# Editing an antibody Fv against the HicA toxin

The target is the HicA toxin of a toxin-antitoxin system from Actinomycetes.

Target sequence: MKPQEYRRIAKLLRRLGCTSRAGRGDHEVWTCGCGRQHRAVLTRPGTISPGVMTDVVKKLTCLPEGWWMK

Starting Fv, with each chain numbered sequentially: VH: QVQLVQSGAEVKKPGSSVKVSCKASGGNFSIGATSWVRQAPGQGLEYLGYILTIVDTTRYNQKFKGRVTITADKSTSTAYMELSSLRSEDTAVYYCARSYYSDTDATPFAYWGQGTMVTVSS VL: DVVMTQSPLSLPVTLGQPASISCRSSQSLEDSDGETYLYWFQQRPGQSPRRLIYKLSNRDSGVPDRFSGSGSGTDFTLKISRVEAEDVGVYYCMQGIQEPDTFGQGTKLEIK

The predicted pose of the binder on its target:
């Protein structure tokens, strides 16, 4: 998993029907449109580390495989 | 305002299949999820599965895995649930329900169809 | 699967009086995002279910303010402050923390 830019990933998540809200501190909680507990946490702005990106992919199981490589 | 209209009642024989439609009007059909729930006569609610329309992801309750297929047609704003190898215990009212969606949240089972009675008898 | 247990299963209430329905889950419905994934539905006789409360205590649009949800962890309550004739029906709790979604067995509210 390579580092990713927050703006690119956030735009892609929006296009895939995800929604976001403020979490604790500077965190954002991203949810897929199914309304289930498929949640991922991002911190904006800047670069998303490979570890965080791996966790986002694992948590947003409602999205198709490889979605972040678009 | 989201409205969901389901196909009409069906009488089926054991071993056959049934396909129930759920046509949505209003709202965000292409983005949200359509879920399916059934209710046997005099019984409670039982979740079957859902489809997340924008990416066609499906999830099924494992009790029904292999017998339930959920699909959607974005061009007609219609979701479908097909149940195969029908048995008498599959006699129930089948409901579709759609998620609420906004720019800050999505929540399940916000809007419900009128229900479709499926009767399985010899 | 998460088991949802309601009590009472039958609830006769005098018109205008309060009503309280209990729901318990076999595991916590709280998630690390600070939300509690507990939902309440009303089903009037001969009708489809209608969502009343989402994520523990949030009333849906058009739901009267006499309905309120509360609780924490595994123990939850739906309250109706003053029961009206239109409140007759079956009430279900549901958890959305772990697939598959599961419902309580229902509480039938009747006017005595």
């Amino acid at each position: 998993m390579k580092p990713q830019e927050y703006r690119r990933i956030a735009k892609l998540l929006r296009r895939l029907g995800c929604t976001s809200r403020a979490g604790r501190g500077d965190h954002e909680v991203w949810t897929c449109g199914c309304g289930r507990q498929h949640r991922a946490v991002l911190t904006r702005p800047g670069t998303i580390s490979p570890g965080v990106m791996t966790d986002v992919v694992k948590k947003l199981t409602c999205l198709p495989e490889g979605w972040w490589m678009k | 305002q989201v409205q969901l209209v389901q196909s009409g009642a069906e009488v089926k024989k054991p071993g056959s299949s049934v396909k129930v439609s759920c046509k949505a009007s209003g709202g965000n059909f292409s983005i949200g999820a359509t879920s399916w729930v059934r209710q046997a006569p005099g019984q409670g609610l039982e979740y079957l599965g859902y489809i997340l329309t924008i990416v066609d992801t499906t999830r099924y309750n494992q009790k029904f895995k292999g017998r339930v297929t959920i699909t959607a047609d974005k061009s007609t704003s219609t979701a479908y649930m097909e149940l195969s190898s029908l048995r008498s215990e599959d006699t129930a009212v089948y409901y579709c329900a759609r998620s609420y969606y906004s720019d800050t949240d999505a929540t399940p089972f916000a809007y419900w169809g009128q229900g479709t009675m499926v009767t399985v008898s010899s | 699967d998460v088991v949802m247990t309601q009590s009472p299963l039958s609830l006769p209430v005098t018109l205008g009086q309060p009503a309280s329905i209990s729901c318990r889950s076999s595991q916590s419905l709280e998630d690390s995002d600070g939300e509690t994934y507990l939902y309440w539905f009303q089903q009037r006789p001969g009708q489809s279910p209608r969502r009343l409360i989402y994520k523990l205590s949030n009333r849906d649009s058009g739901v009267p303010d006499r309905f309120s949800g509360s609780g924490s962890g595994t123990d939850f309550t739906l309250k109706i402050s003053r029961v009206e004739a239109e409140d007759v029906g079956v009430y279900y709790c549901m958890q959305g923390i772990q697939e598959p979604d599961t419902f309580g067995q229902g509480t039938k509210l009747e006017i005595k």

All structures and binding effects are model predictions, not measurements.

## The VH loops and the edge of CDR-L1

Step 1. After VH I31L + VH V55T, the binder is predicted to hold the target about as tightly as the starting design, which remains the template for further edits. VH L31 grazes target G17, and VH T55 adds target L16 to its packing on P64. Elsewhere, VH L52 loses target C34, possibly offsetting these gains.

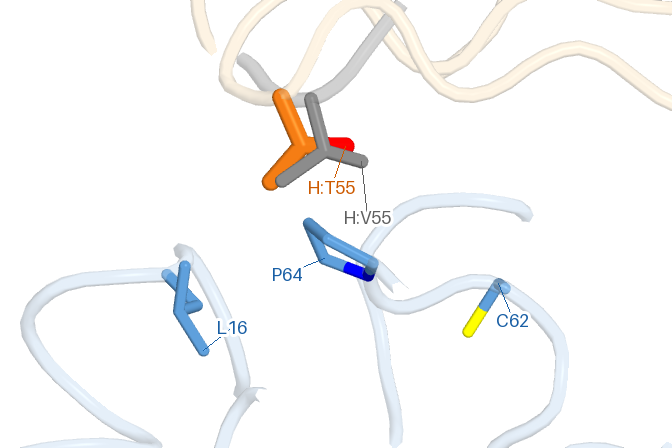
VH V55T near target L16, C62 and P64, with the old side chain gray, the new one orange and the target blue. Throughout, dashed lines are the polar contacts of just the one model drawn; only those that persist from model to model count as bonds in the text.

Step 2. With VH T104H + VH F109D in place, the binder matches the template in predicted binding. Two marginal CDR-H3 contacts become a backbone hydrogen bond from VH H104 to target T19 and a salt bridge from VH D109 to target R36. Stripping water from these groups may cancel the benefit, and neither edit is kept.

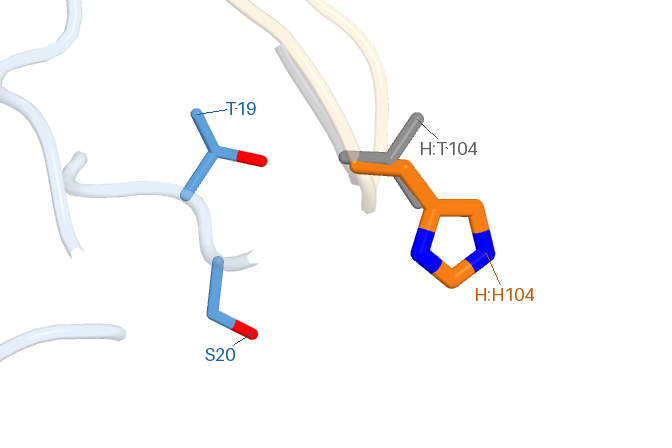
VH T104H near target T19 and S20.

Step 3. For VH I31K + VL E35D, predicted binding is up, and this variant becomes the template. The shorter VL D35 preserves the salt bridge with target R21, while VH K31 brushes target R14 where isoleucine had no steady partner. These contacts do not explain the gain.

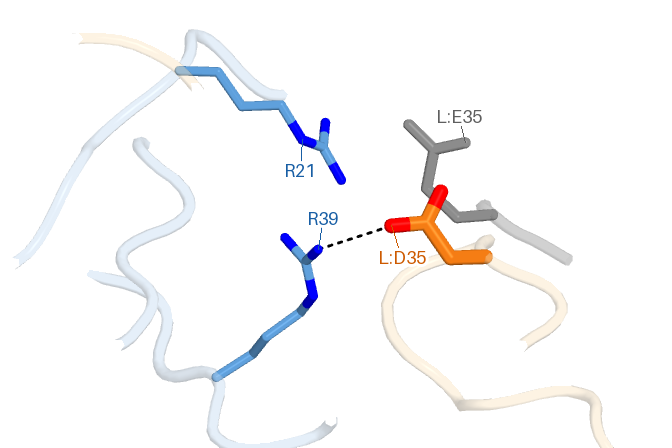
VL E35D near target R21 and R39.

Step 4. The modelled change in binding for VH Y101Q + VH T104V is a decrease. VH Q101 keeps the hydrogen bond to the target G17 backbone but loses the ring's packing on target G17 and G33, and VH V104 stays peripheral. VH D103 loses its bonds to target R14 and S20, suggesting that the tyrosine helps seat CDR-H3.

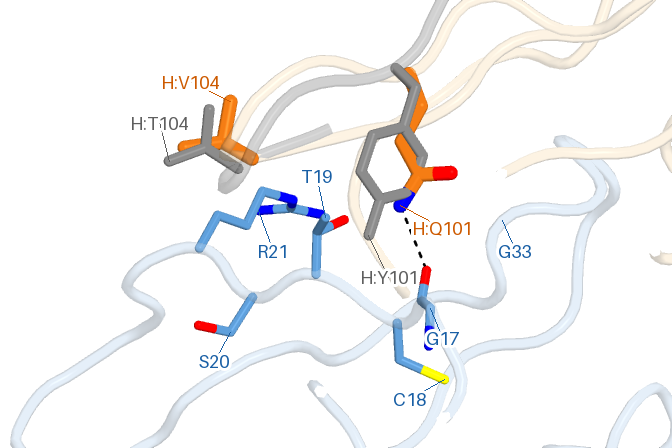
VH Y101Q + VH T104V near target G17 to R21 and G33.

## CDR-H2 and the contacts around target R21 and R36

Step 5. VH L52K + VL D101N greatly weakens predicted binding, leaving no reliable pose. In the template, VH L52 packs against target G33, C34 and C62, and VL D101 pairs with target R36. Putting a charge in that nonpolar patch or neutralizing the arginine's partner could each be responsible.

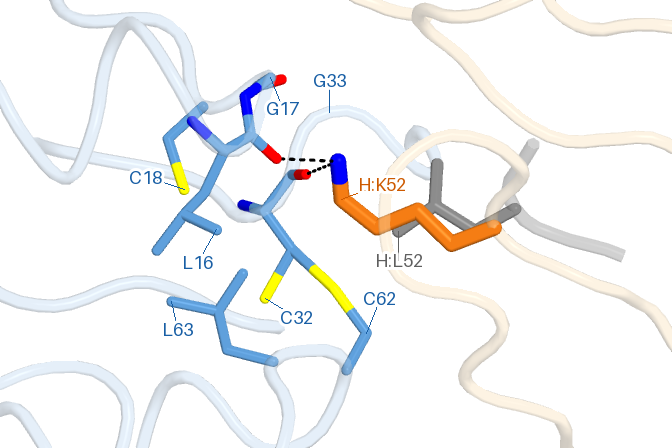
VH L52K near target L16, G33 and C62.

Step 6. After VH I54Q + VH D105H, the binder is expected to hold on far more loosely than the template, and its placement is uncertain. VH I54 normally covers target L16 and G17, whereas VH D105 only skims target T19. Lost hydrophobic packing is plausible, though neither edit is tested alone.

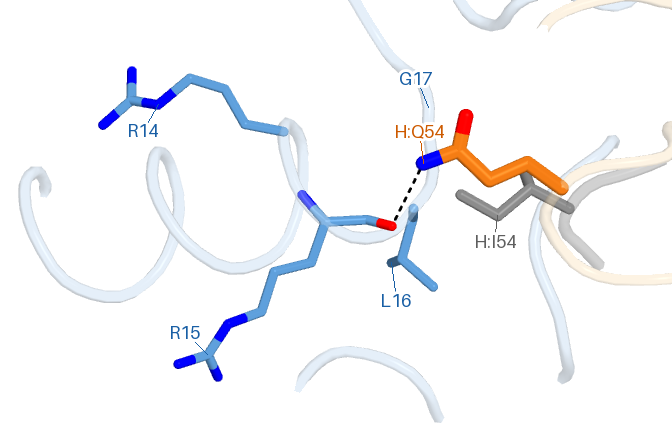
VH I54Q near target R14 to G17.

Step 7. With VH S102E + VL D35Y in place, the modelled binder falls far short of the template and has no dependable pose. The edits replace a small serine lightly touching target T19 and an aspartate paired with target R21. Either larger side chain may be hard to accommodate.

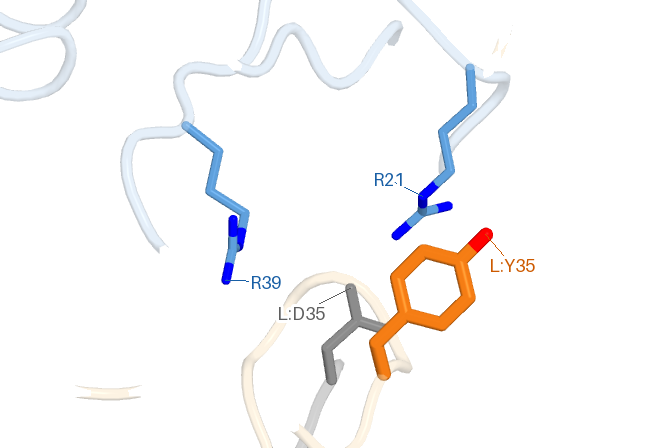
VL D35Y near target R21 and R39.

Step 8. For VH Y50F + VH T107M, predicted binding is sharply down, with the pose unresolved. In the template, VH Y50 lies against target C34 and R36, and VH T107 just reaches target G35. The missing hydroxyl or the longer methionine could matter, but the contacts do not say which.

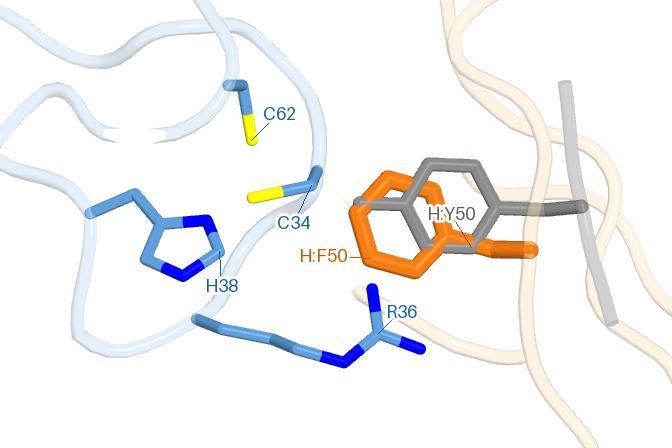
VH Y50F near target C34, R36, H38 and C62.

Step 9. The computed effect of VH F109K + VL D35N is a large decrease in binding. VH K109 puts a positive charge beside target R36, which loses its hydrogen bond with VH S35, while VL N35 gives up the salt bridge to target R21. Since aspartate is tolerated at VH 109, repulsion probably contributes.

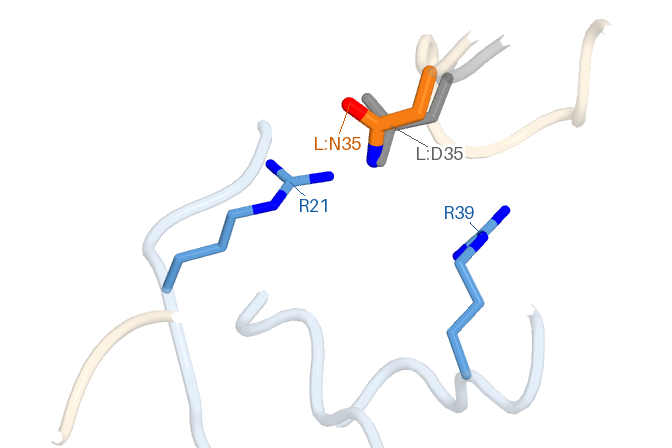
VL D35N near target R21 and R39.

Step 10. VH A33Y + VL K55F severely weakens predicted binding, and no trustworthy pose emerges. In the template, the small VH A33 of CDR-H1 rests on target C34, while VL K55 has no steady partner. A tyrosine ring may not fit so close to the target loop.

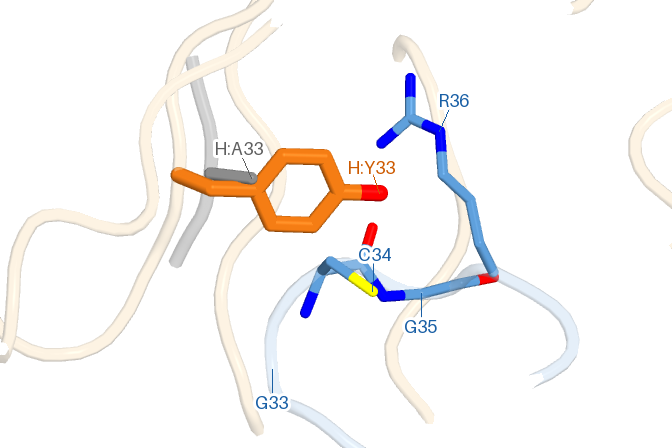
VH A33Y, laid onto the template's pose, near target G33 to R36.

## The target's L16 and P64 patch and its G33 to Q37 loop

Step 11. After VH S35E + VH V55L, the binder is predicted to hold on more loosely than the template. VH E35 turns a hydrogen bond with target R36 into a salt bridge, and VH L55 extends packing from target P64 to L16 and L63. The added contacts do not explain the loss, though crowding is possible.

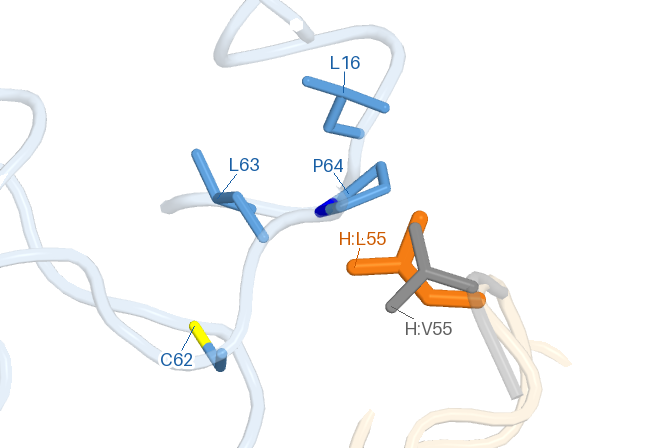
VH V55L near target L16, C62, L63 and P64.

Step 12. With VH P108L + VL D35I in place, predicted binding matches the template, which is retained. VH L108 packs against target R36 as well as G35, while VL I35 forfeits the salt bridge to target R21. That bridge appears dispensable, or at least replaceable by gains elsewhere.

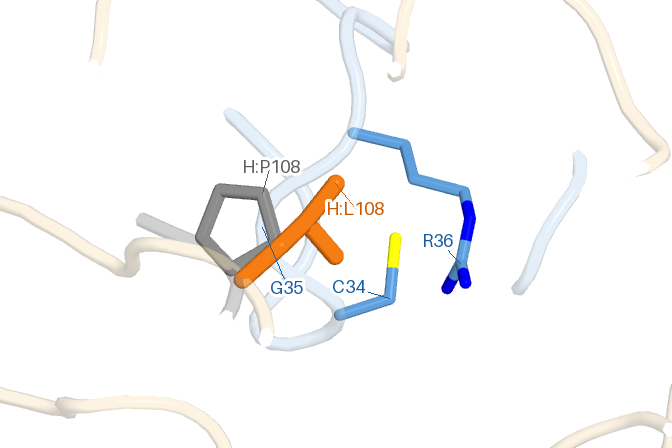
VH P108L near target C34, G35 and R36.

Step 13. For VH V55Y + VH T107V, computed binding is down. VH Y55 keeps target P64 and adds packing on target L16 and a hydrogen bond to its backbone, while VH V107 stays marginal. However, VH I54 loses target G17 and VH D103 loses target R14, so the ring may displace other contacts.

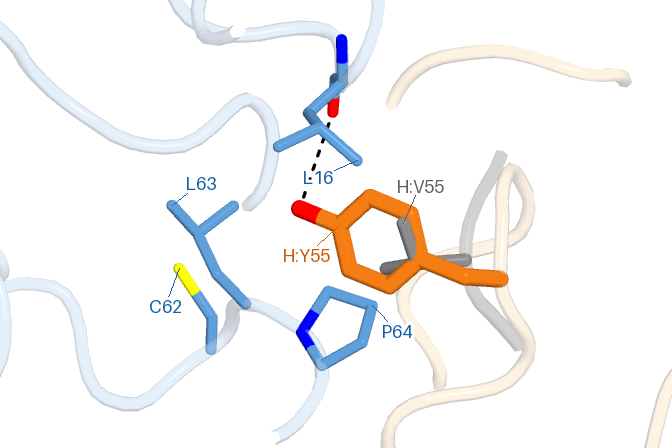
VH V55Y near target L16, C62, L63 and P64.

Step 14. The predicted change for VH K31S + VH I54E is a steep decrease in binding, with no credible pose. VH K31 only brushes target R14, but VH I54 covers target L16 and G17. As in step 6, a polar replacement probably suits this nonpolar surface poorly.

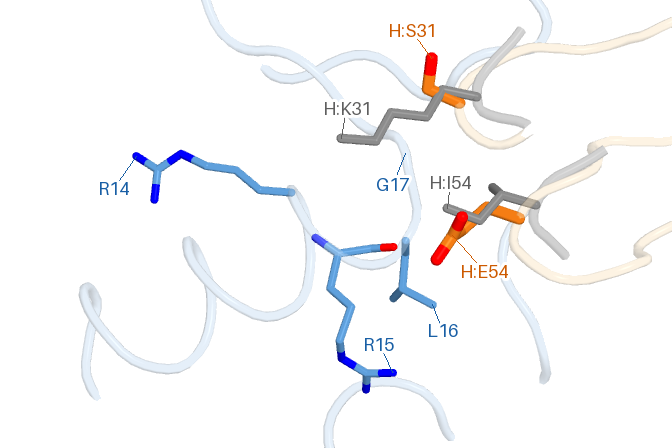
VH K31S + VH I54E near target R14 to G17.

Step 15. VH Y101T + VL Y37Q weakens modelled binding. The new VL glutamine gains a hydrogen bond to target Q37, but VH T101 retains only target G33, losing G17 and T19. VH D103 again loses target R14, consistent with a supporting role for the VH tyrosine.

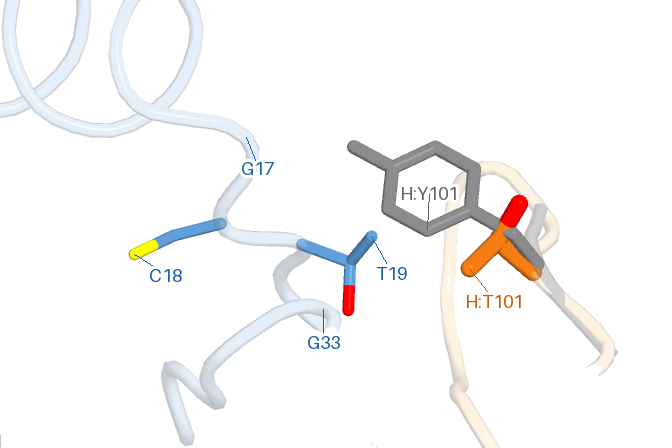
VH Y101T near target G17, C18, T19 and G33.

## CDR-L1, CDR-H2 and the CDR3 loops

Step 16. After VL D33F + VL Y37F, the binder is predicted to hold on more tightly than the template, and both edits are kept. VL F33 trades a salt bridge with target R39 for packing across target V29, R39 and V41, plus a backbone hydrogen bond to target R21. VL F37 still rests on target Q37. Covering the strand valines plausibly outweighs the lost charge pair, although the edits are not separated.

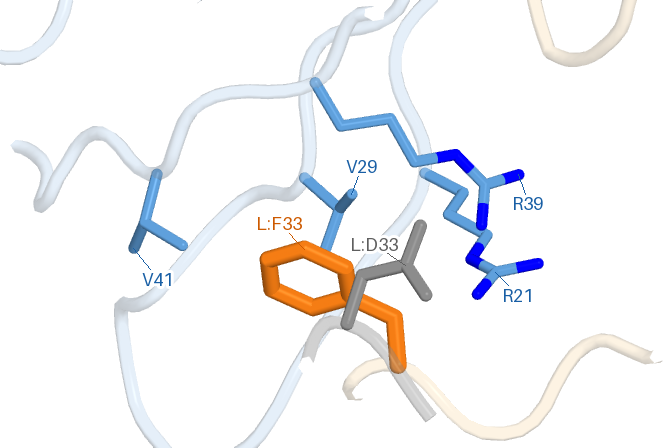
VL D33F near target R21, V29, R39 and V41.

Step 17. With VH I54F + VH V55Y in place, the binder underperforms the template in predicted binding. VH F54 adds target G17, and VH Y55 adds target C62 and L63. Meanwhile VH A33 loses target C34 and VH Y101 loses target C18, again suggesting that bulk here unsettles the wider interface.

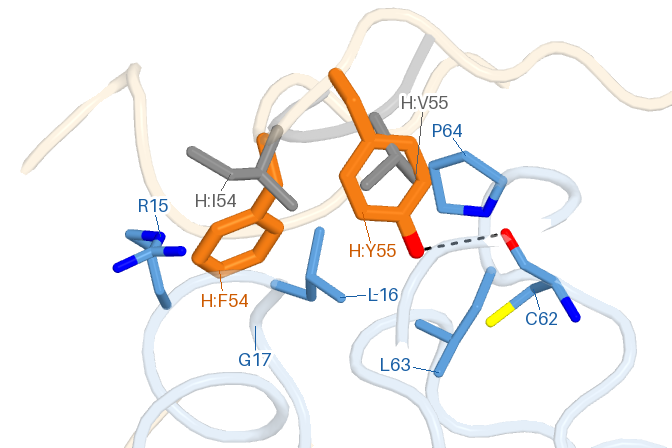
VH I54F + VH V55Y near target L16, G17 and C62 to P64.

Step 18. For VH S99D + VL G96A, predicted binding is up, and both edits are kept. VH D99 lightly touches target G33 through R36, where serine reached only G33, and VL A96 stays loosely beside target R36 and Q37. Nearby, VL D31 regains a hydrogen bond to target Q37 and VL F37 adds packing on target R39. Attraction to target R36 or a firmer CDR-L3 may help, but no direct contact explains the gain.

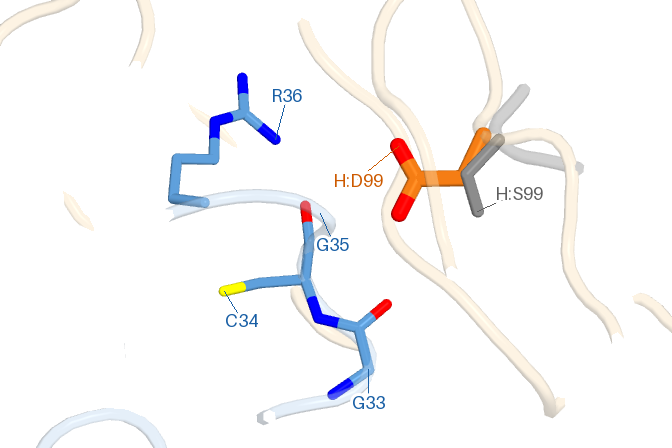
VH S99D near target G33 to R36.

## The interface as a whole

The best design carries VH I31K + VH S99D + VL D33F + VL E35D + VL Y37F + VL G96A. It is predicted to bind far better than the starting Fv, with a confidently modelled interface.

Final sequence: VH: QVQLVQSGAEVKKPGSSVKVSCKASGGNFSKGATSWVRQAPGQGLEYLGYILTIVDTTRYNQKFKGRVTITADKSTSTAYMELSSLRSEDTAVYYCARDYYSDTDATPFAYWGQGTMVTVSS VL: DVVMTQSPLSLPVTLGQPASISCRSSQSLEDSFGDTFLYWFQQRPGQSPRRLIYKLSNRDSGVPDRFSGSGSGTDFTLKISRVEAEDVGVYYCMQAIQEPDTFGQGTKLEIK

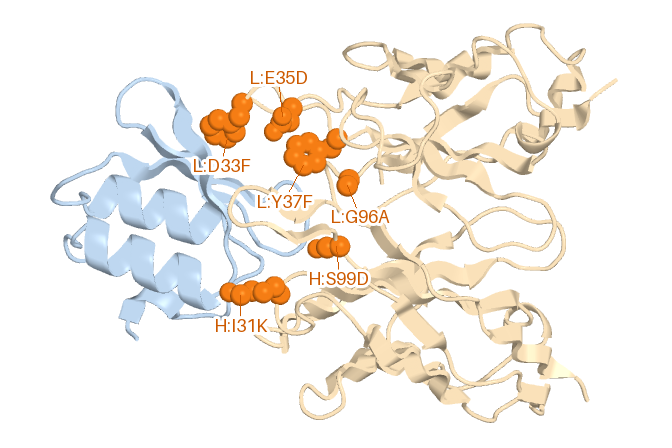
The final complex, with the target pale blue, the binder pale orange and the changed side chains as orange spheres.

Because edits come in pairs, preferences at single positions are inferred. The predictions favor nonpolar VH L52 and VH I54 against target C34, C62 and L16, a small VH A33, and tyrosines at VH 50 and 101. Around target R36 they favor hydrogen-bonding or acidic partners, namely VH S35, VH D99 and VL D101. In CDR-L1 they favor phenylalanines at VL 33 and 37 around target R39, with aspartates at VL 31 and 35 balancing the nearby arginines.

The predictions disfavor variants with polar residues at VH 52 or 54, extra bulk at VH 33 or 55, no ring at VH 101, or a positive charge beside target R36.